Designing a minibinder against a response regulator receiver and ANTAR domain protein

The target is an alphaproteobacterial response regulator receiver and ANTAR domain protein, possibly just one domain of it: MVGKRRVLVIEDEYLTAMDLTETLEELGFDVCGIARTEDEAVEVAALEHPDLITADVRLLDGDGITAVRRITAASPVPVVYISSSDADLNERAPQAIRVGKPFNAAMISQAIETALRAAPRANR

The starting design is a 66-residue minibinder: PSEERIAELAALMYEESEIFSNAGVTGAETLAYLMEVYTPYGLTEEQVFDIYMPIREELKAKKARQ

The predicted pose of the binder on its target:
Amino acid sequence: MVGKRRVLVIEDEYLTAMDLTETLEELGFDVCGIARTEDEAVEVAALEHPDLITADVRLLDGDGITAVRRITAASPVPVVYISSSDADLNERAPQAIRVGKPFNAAMISQAIETALRAAPRANR
Amino acid sequence: PSEERIAELAALMYEESEIFSNAGVTGAETLAYLMEVYTPYGLTEEQVFDIYMPIREELKAKKARQ
């Protein structure tokens, strides 16, 4: 069944996580988990098998770039980074698809479309 | 707070969340309100969030049946 994609949200600010969850739901996605740390993100991804990840670049306990690298090393998944600042992404993931804060539905939708187009093709 | 006290606070959160949902208040706005009101009662932001998420899912399901 193709259509409603399952998204893991990596975000440790509760109000931002809720706002992002509601934005994703309005766009037709299912938020299958919200992870607040690097380790939690890896654990939830292994359990939930998301079709897409949105990741805040900076976490209070860990960092979103490292979390995504650990997840995607095990299983390639399209990623959109949510960032207040481009510096870490420009240095560590210059090709990353990203959305600035504050965000809106159009920004999120466009970034996800871009990430899904760039995703490796599945032959299985 | 005790398990009994947390249950009492959760029931109040449900009532307020339903009022807000019926009035078109977003989940983010509702959560911000609940954190402001209920952390002085000794709940952490994590506890408020974890109490609110199932309430939110329940209220969404209730609206879908209408």

The site on the target is mostly helical. Y14, L15, A17 and M18 offer greasy surface, while D19, E22 and E25 form an acidic stretch near T21. I34 lies on a strand and R36 in a loop. The binder meets this site with its second and third helices.

Structures and outcomes here all come from computer prediction, and nothing has been measured in the laboratory. Each variant makes one binder edit to the working design, the highest ranked up to that point, and is compared with it.

What does L31->F do in the binder's second helix? The ranking hardly moves. Phenylalanine lies against the target's Y14, L15 and M18, just as leucine does, while neighboring binder residues gain some contacts and lose others. The patch seems to accept either side chain, and L31 stays.

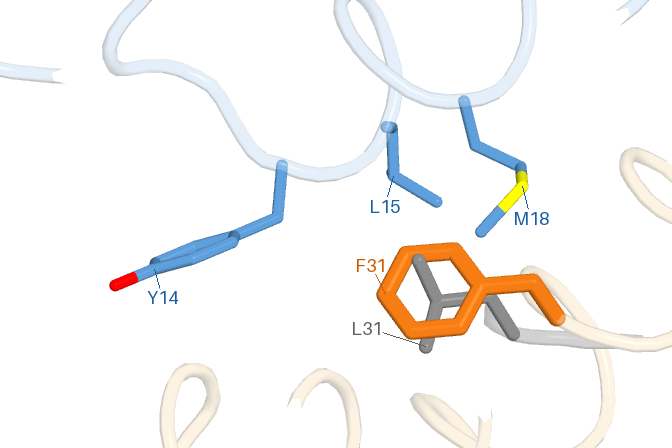
L31->F beside target Y14, L15 and M18, with the old side chain gray, the new one orange and target residues blue. Each close-up shows one of several predicted models, with close polar atoms joined by dashes; the description keeps to bonds found in a majority of the models.

How does L31->W fare? This variant is expected to be a much weaker binder. Tryptophan keeps the target's Y14 and L15 but loses M18, and the binder's A28, A32 and M35 each lose a contact. The double ring is probably too bulky for the helix to sit snugly, so L31 remains.

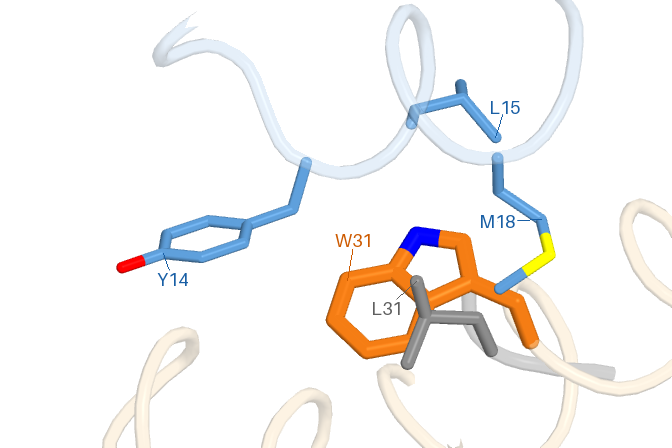
L31->W with target Y14, L15 and M18.

What comes of T26->S, in a binder loop? The modelled interface is essentially unchanged. Both residues only graze the target's E22, so the methyl group that serine lacks presumably has little to do. The working design keeps T26.

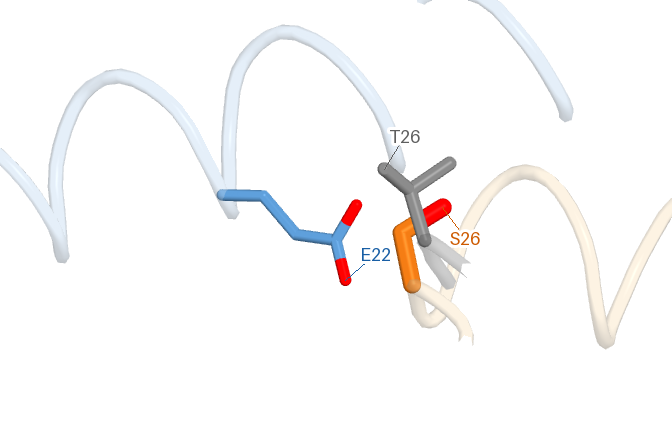
T26->S with target E22.

What about R56->Y, in the binder's third helix? It is expected to enhance affinity. Arginine touches the target's M18 and forms salt bridges with E22 and E25. Tyrosine gives up those charge pairs, but rests against all three residues and hydrogen bonds to E25, while the binder's K60 also settles against E25. A broad ring with a polar tip may suit this meeting of greasy and acidic surface. Y56 joins the working design.

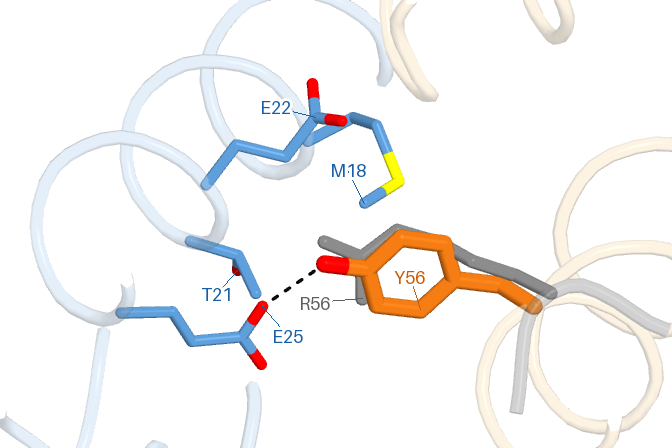
R56->Y with target M18, T21, E22 and E25.

Does A28->W, in the second helix, make a difference? It ranks about level. Alanine touches the target's M18 and D19, and its backbone hydrogen bonds to E22. Tryptophan trades M18 for L15, keeps the rest and adds a hydrogen bond to the L15 backbone. The new contacts bring no clear benefit, and the edit is set aside.

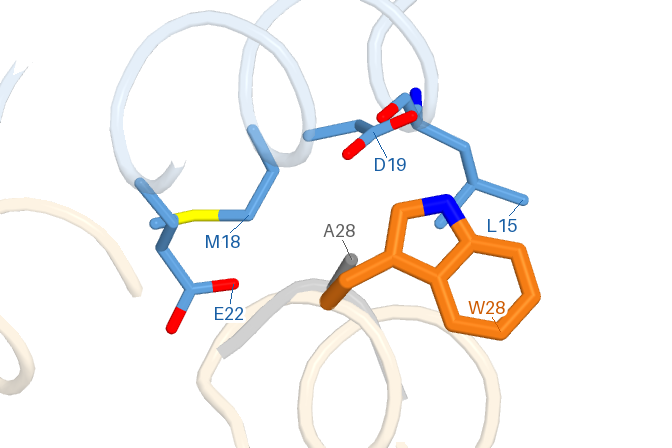
A28->W with target L15, M18, D19 and E22.

And A28->Y? The modelled interface improves. Tyrosine also exchanges the target's M18 for L15, retaining the D19 contact and the backbone bond to E22. These contacts closely resemble tryptophan's, so they do not explain why the two fare differently. The working design now carries Y28 and Y56.

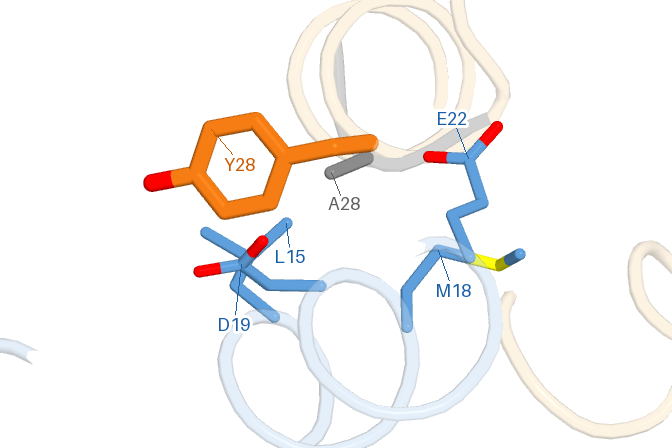
A28->Y with target L15, M18, D19 and E22.

What happens with Y56->E? The variant ranks far worse. The ring's contacts with the target's M18, E22 and E25 vanish along with its hydrogen bond, and a negative charge now sits near both glutamates. Repulsion probably compounds the lost packing. Y56 is kept.

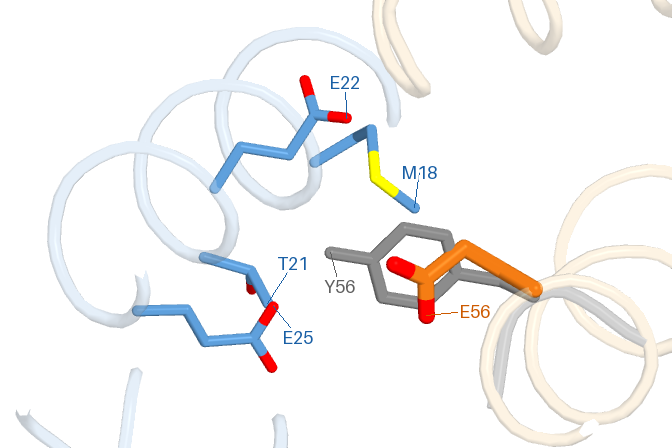
Y56->E with target M18, T21, E22 and E25.

What is the effect of Y56->A? It is expected to reduce affinity sharply. Alanine makes no lasting contact where tyrosine spans the target's M18, E22 and E25. Since no charge is introduced, losing the ring and its hydroxyl appears costly in itself, and the tyrosine stays.

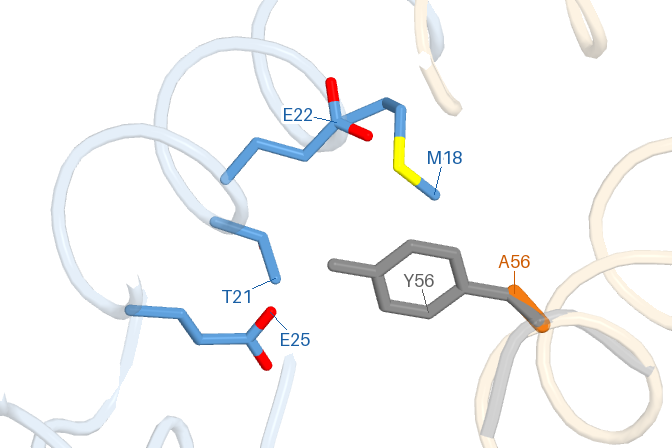
Y56->A with target M18, T21, E22 and E25.

Where does Y56->L leave the design? The modelled interface deteriorates badly. Leucine reaches the target's M18 but neither glutamate. The binder's F49 also loses the target's I34, and its K60 no longer lies snugly against E25. Greasy contact alone seems insufficient, as both tyrosine and the original arginine also make polar bonds to the acidic stretch. Y56 remains.

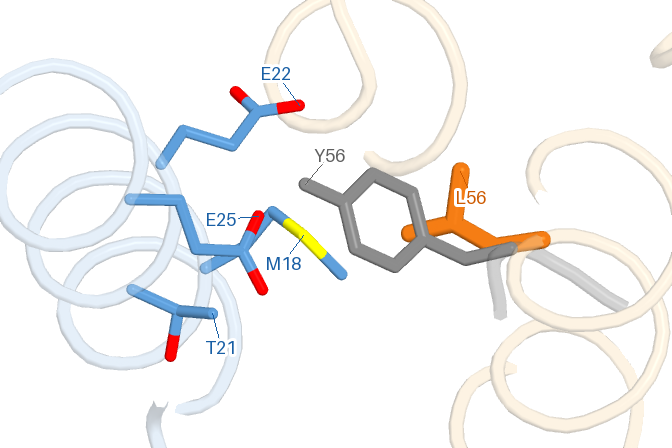
Y56->L with target M18, T21, E22 and E25.

How does Y28->K compare? Predicted affinity is much the same. Lysine loses the target's L15 but forms a salt bridge with D19, and the backbone bond to E22 persists. The charge pair plausibly makes up for the lost ring contact. With no clear gain, the working design holds on to Y28.

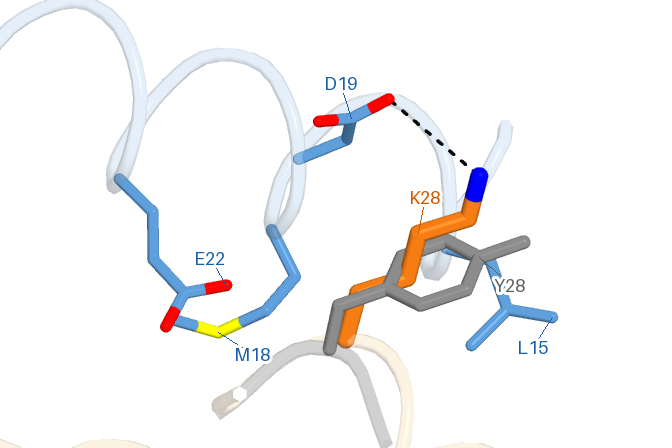
Y28->K with target L15, M18, D19 and E22.

What follows from G27->H, in the second helix? A much weaker binder is expected. Glycine engages the target only through a backbone hydrogen bond to E22. Histidine keeps that bond and presses against M18 and E22, but the binder's Y56 shifts from the target's E22 to T21. The added side chain may crowd the tyrosine, and G27 is retained.

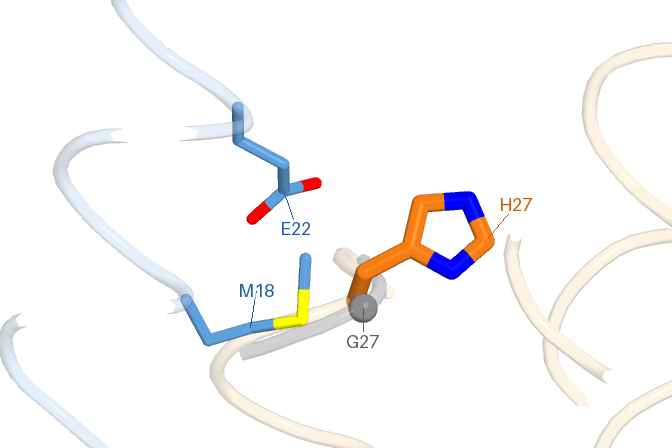
G27->H with target M18 and E22.

What does F49->M do in the third helix? It ranks worse. In the working design, phenylalanine sits among the target's Y14, A17, I34 and R36, whereas methionine touches only Y14. A flexible chain seems to fill this recess less well than a flat ring, so F49 stays.

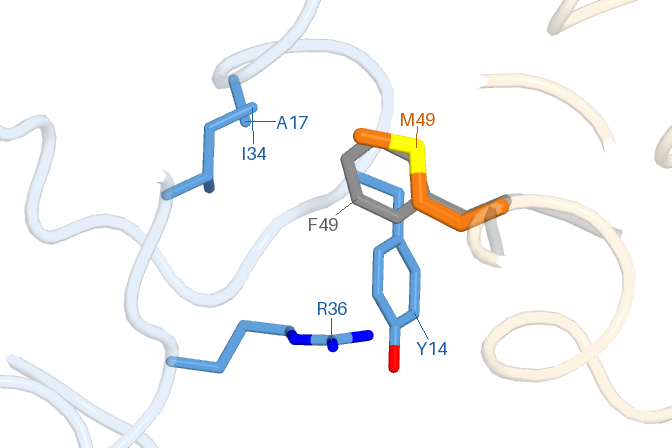
F49->M with target Y14, A17, I34 and R36.

How does G27->M turn out? The modelled interface deteriorates severely. Methionine keeps glycine's backbone bond and adds contacts with the target's M18, T21 and E22. However, the binder's Y56 loses M18 and E22, and its Y28 loses the backbone bond to E22. As with histidine, the new contacts appear to come at the neighbors' expense. Glycine remains.

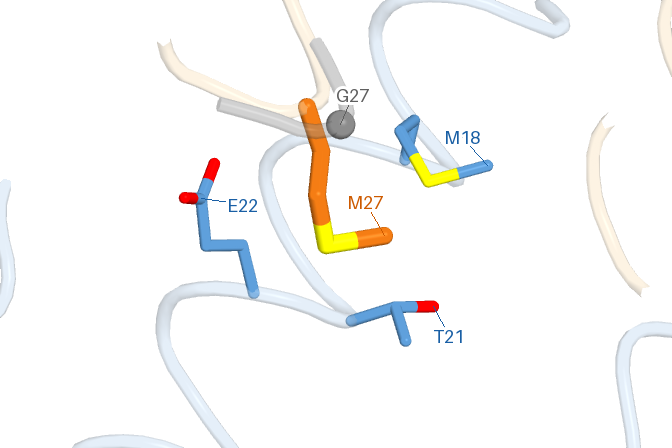
G27->M with target M18, T21 and E22.

What about K60->Y, further along the third helix? This edit is expected to reduce affinity. Tyrosine still touches the target's E25, but replaces lysine's salt bridge with a hydrogen bond to that residue's backbone. The binder's Y56 also stops resting against E25. A positive charge probably suits this acidic spot better, and K60 is kept.

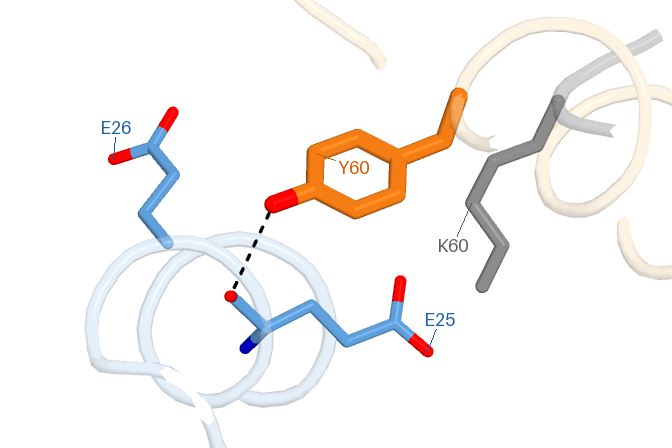
K60->Y with target E25 and E26.

What is the result of F49->I? It ranks far worse. The prediction cannot place this variant reliably on the target, so there are no new contacts to interpret. A short, branched side chain may be unable to span the target's Y14, A17, I34 and R36 as the ring does. The edit is dropped.

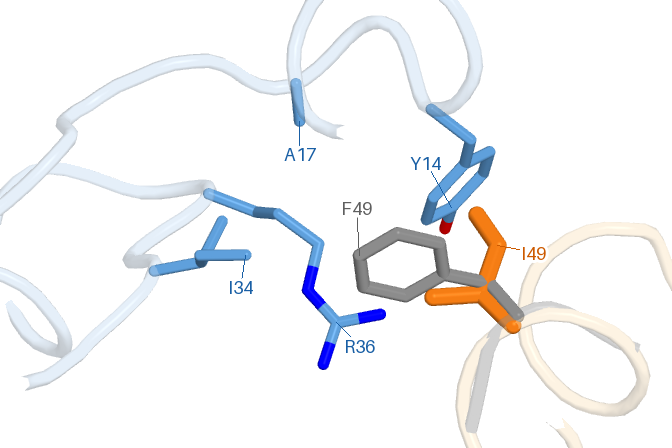
F49->I, with the variant laid onto the earlier design's pose, beside target Y14, A17, I34 and R36.

And F49->S? The variant is expected to be a far weaker binder. Serine keeps only the target's Y14, losing A17, I34 and R36, though the binder's M35 gains contact with L15. Such a small, polar residue likely leaves the recess mostly empty. F49 is retained.

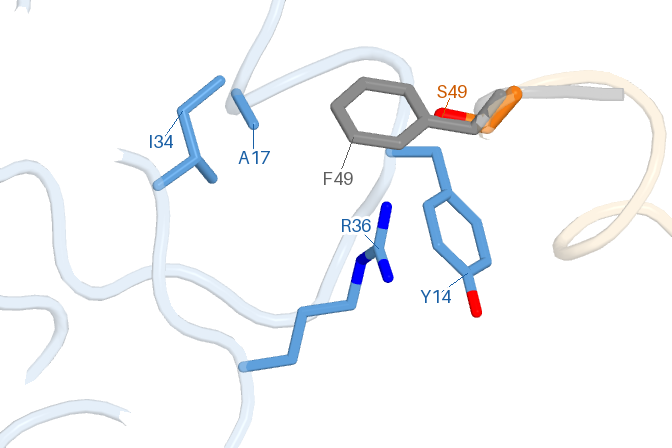
F49->S with target Y14, A17, I34 and R36.

Does E45->L, in the third helix, change things? The ranking holds about steady. Leucine leans on the target's Y14 as glutamate does, and the binder's M35 picks up L15. This contact does not seem to depend on charge, and the working design keeps E45.

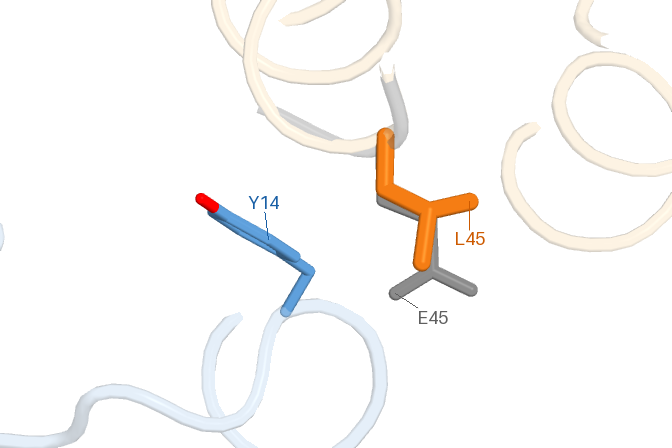
E45->L with target Y14.

What happens with F49->H? It is expected to reduce affinity greatly. No trustworthy bound arrangement emerges, so contacts cannot explain the result. Histidine is flat but smaller and more polar than phenylalanine, which suggests that a ring alone is not enough beside the target's Y14, A17, I34 and R36. F49 stays.

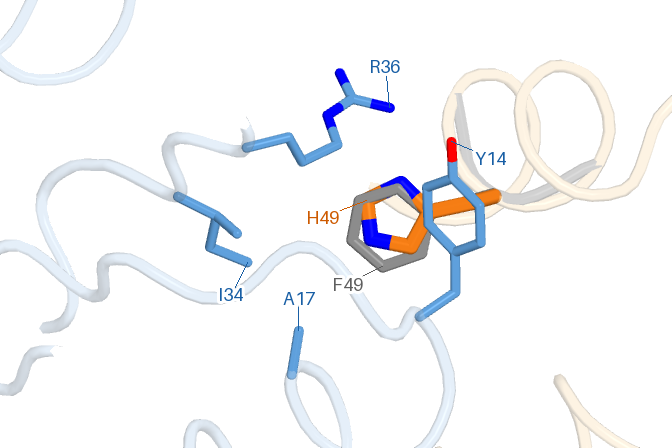
F49->H, with the variant laid onto the earlier design's pose, beside target Y14, A17, I34 and R36.

The best design overall carries R56->Y and A28->Y. It ranks far better than the starting design, and its interface is predicted with confidence: PSEERIAELAALMYEESEIFSNAGVTGYETLAYLMEVYTPYGLTEEQVFDIYMPIYEELKAKKARQ

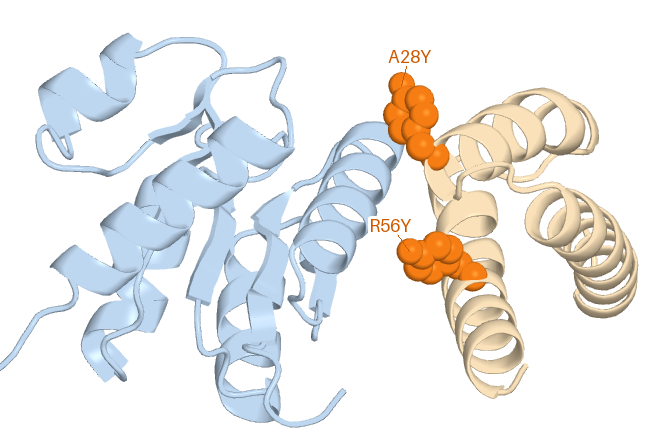
The whole final complex, with the target pale blue, the binder pale orange and the side chains that differ from the start as orange spheres.

So what does this target want from a binder? The predictions favor two aromatic anchors on the third helix. One is phenylalanine at 49, set among the target's Y14, A17, I34 and R36. The other is tyrosine at 56, covering the target's M18 and E22 and hydrogen bonding to E25, with lysine at 60 supplying a salt bridge. In the final model, the binder's E46 and D50 also pair with the target's R36, though neither was varied.

On the second helix, the predictions favor glycine at 27, tyrosine or lysine at 28 beside the target's D19, and leucine or phenylalanine at 31 against its greasy patch. Binder positions 26 and 45 tolerate the one alternative tried at each.

The models argue against bulk at 27, tryptophan at 31, smaller or more polar replacements at 49, an acidic or purely aliphatic residue at 56, and trading the charge at 60 for tyrosine. They favor side chains that fit without disturbing their neighbors, since extra contacts alone do not ensure stronger predicted binding.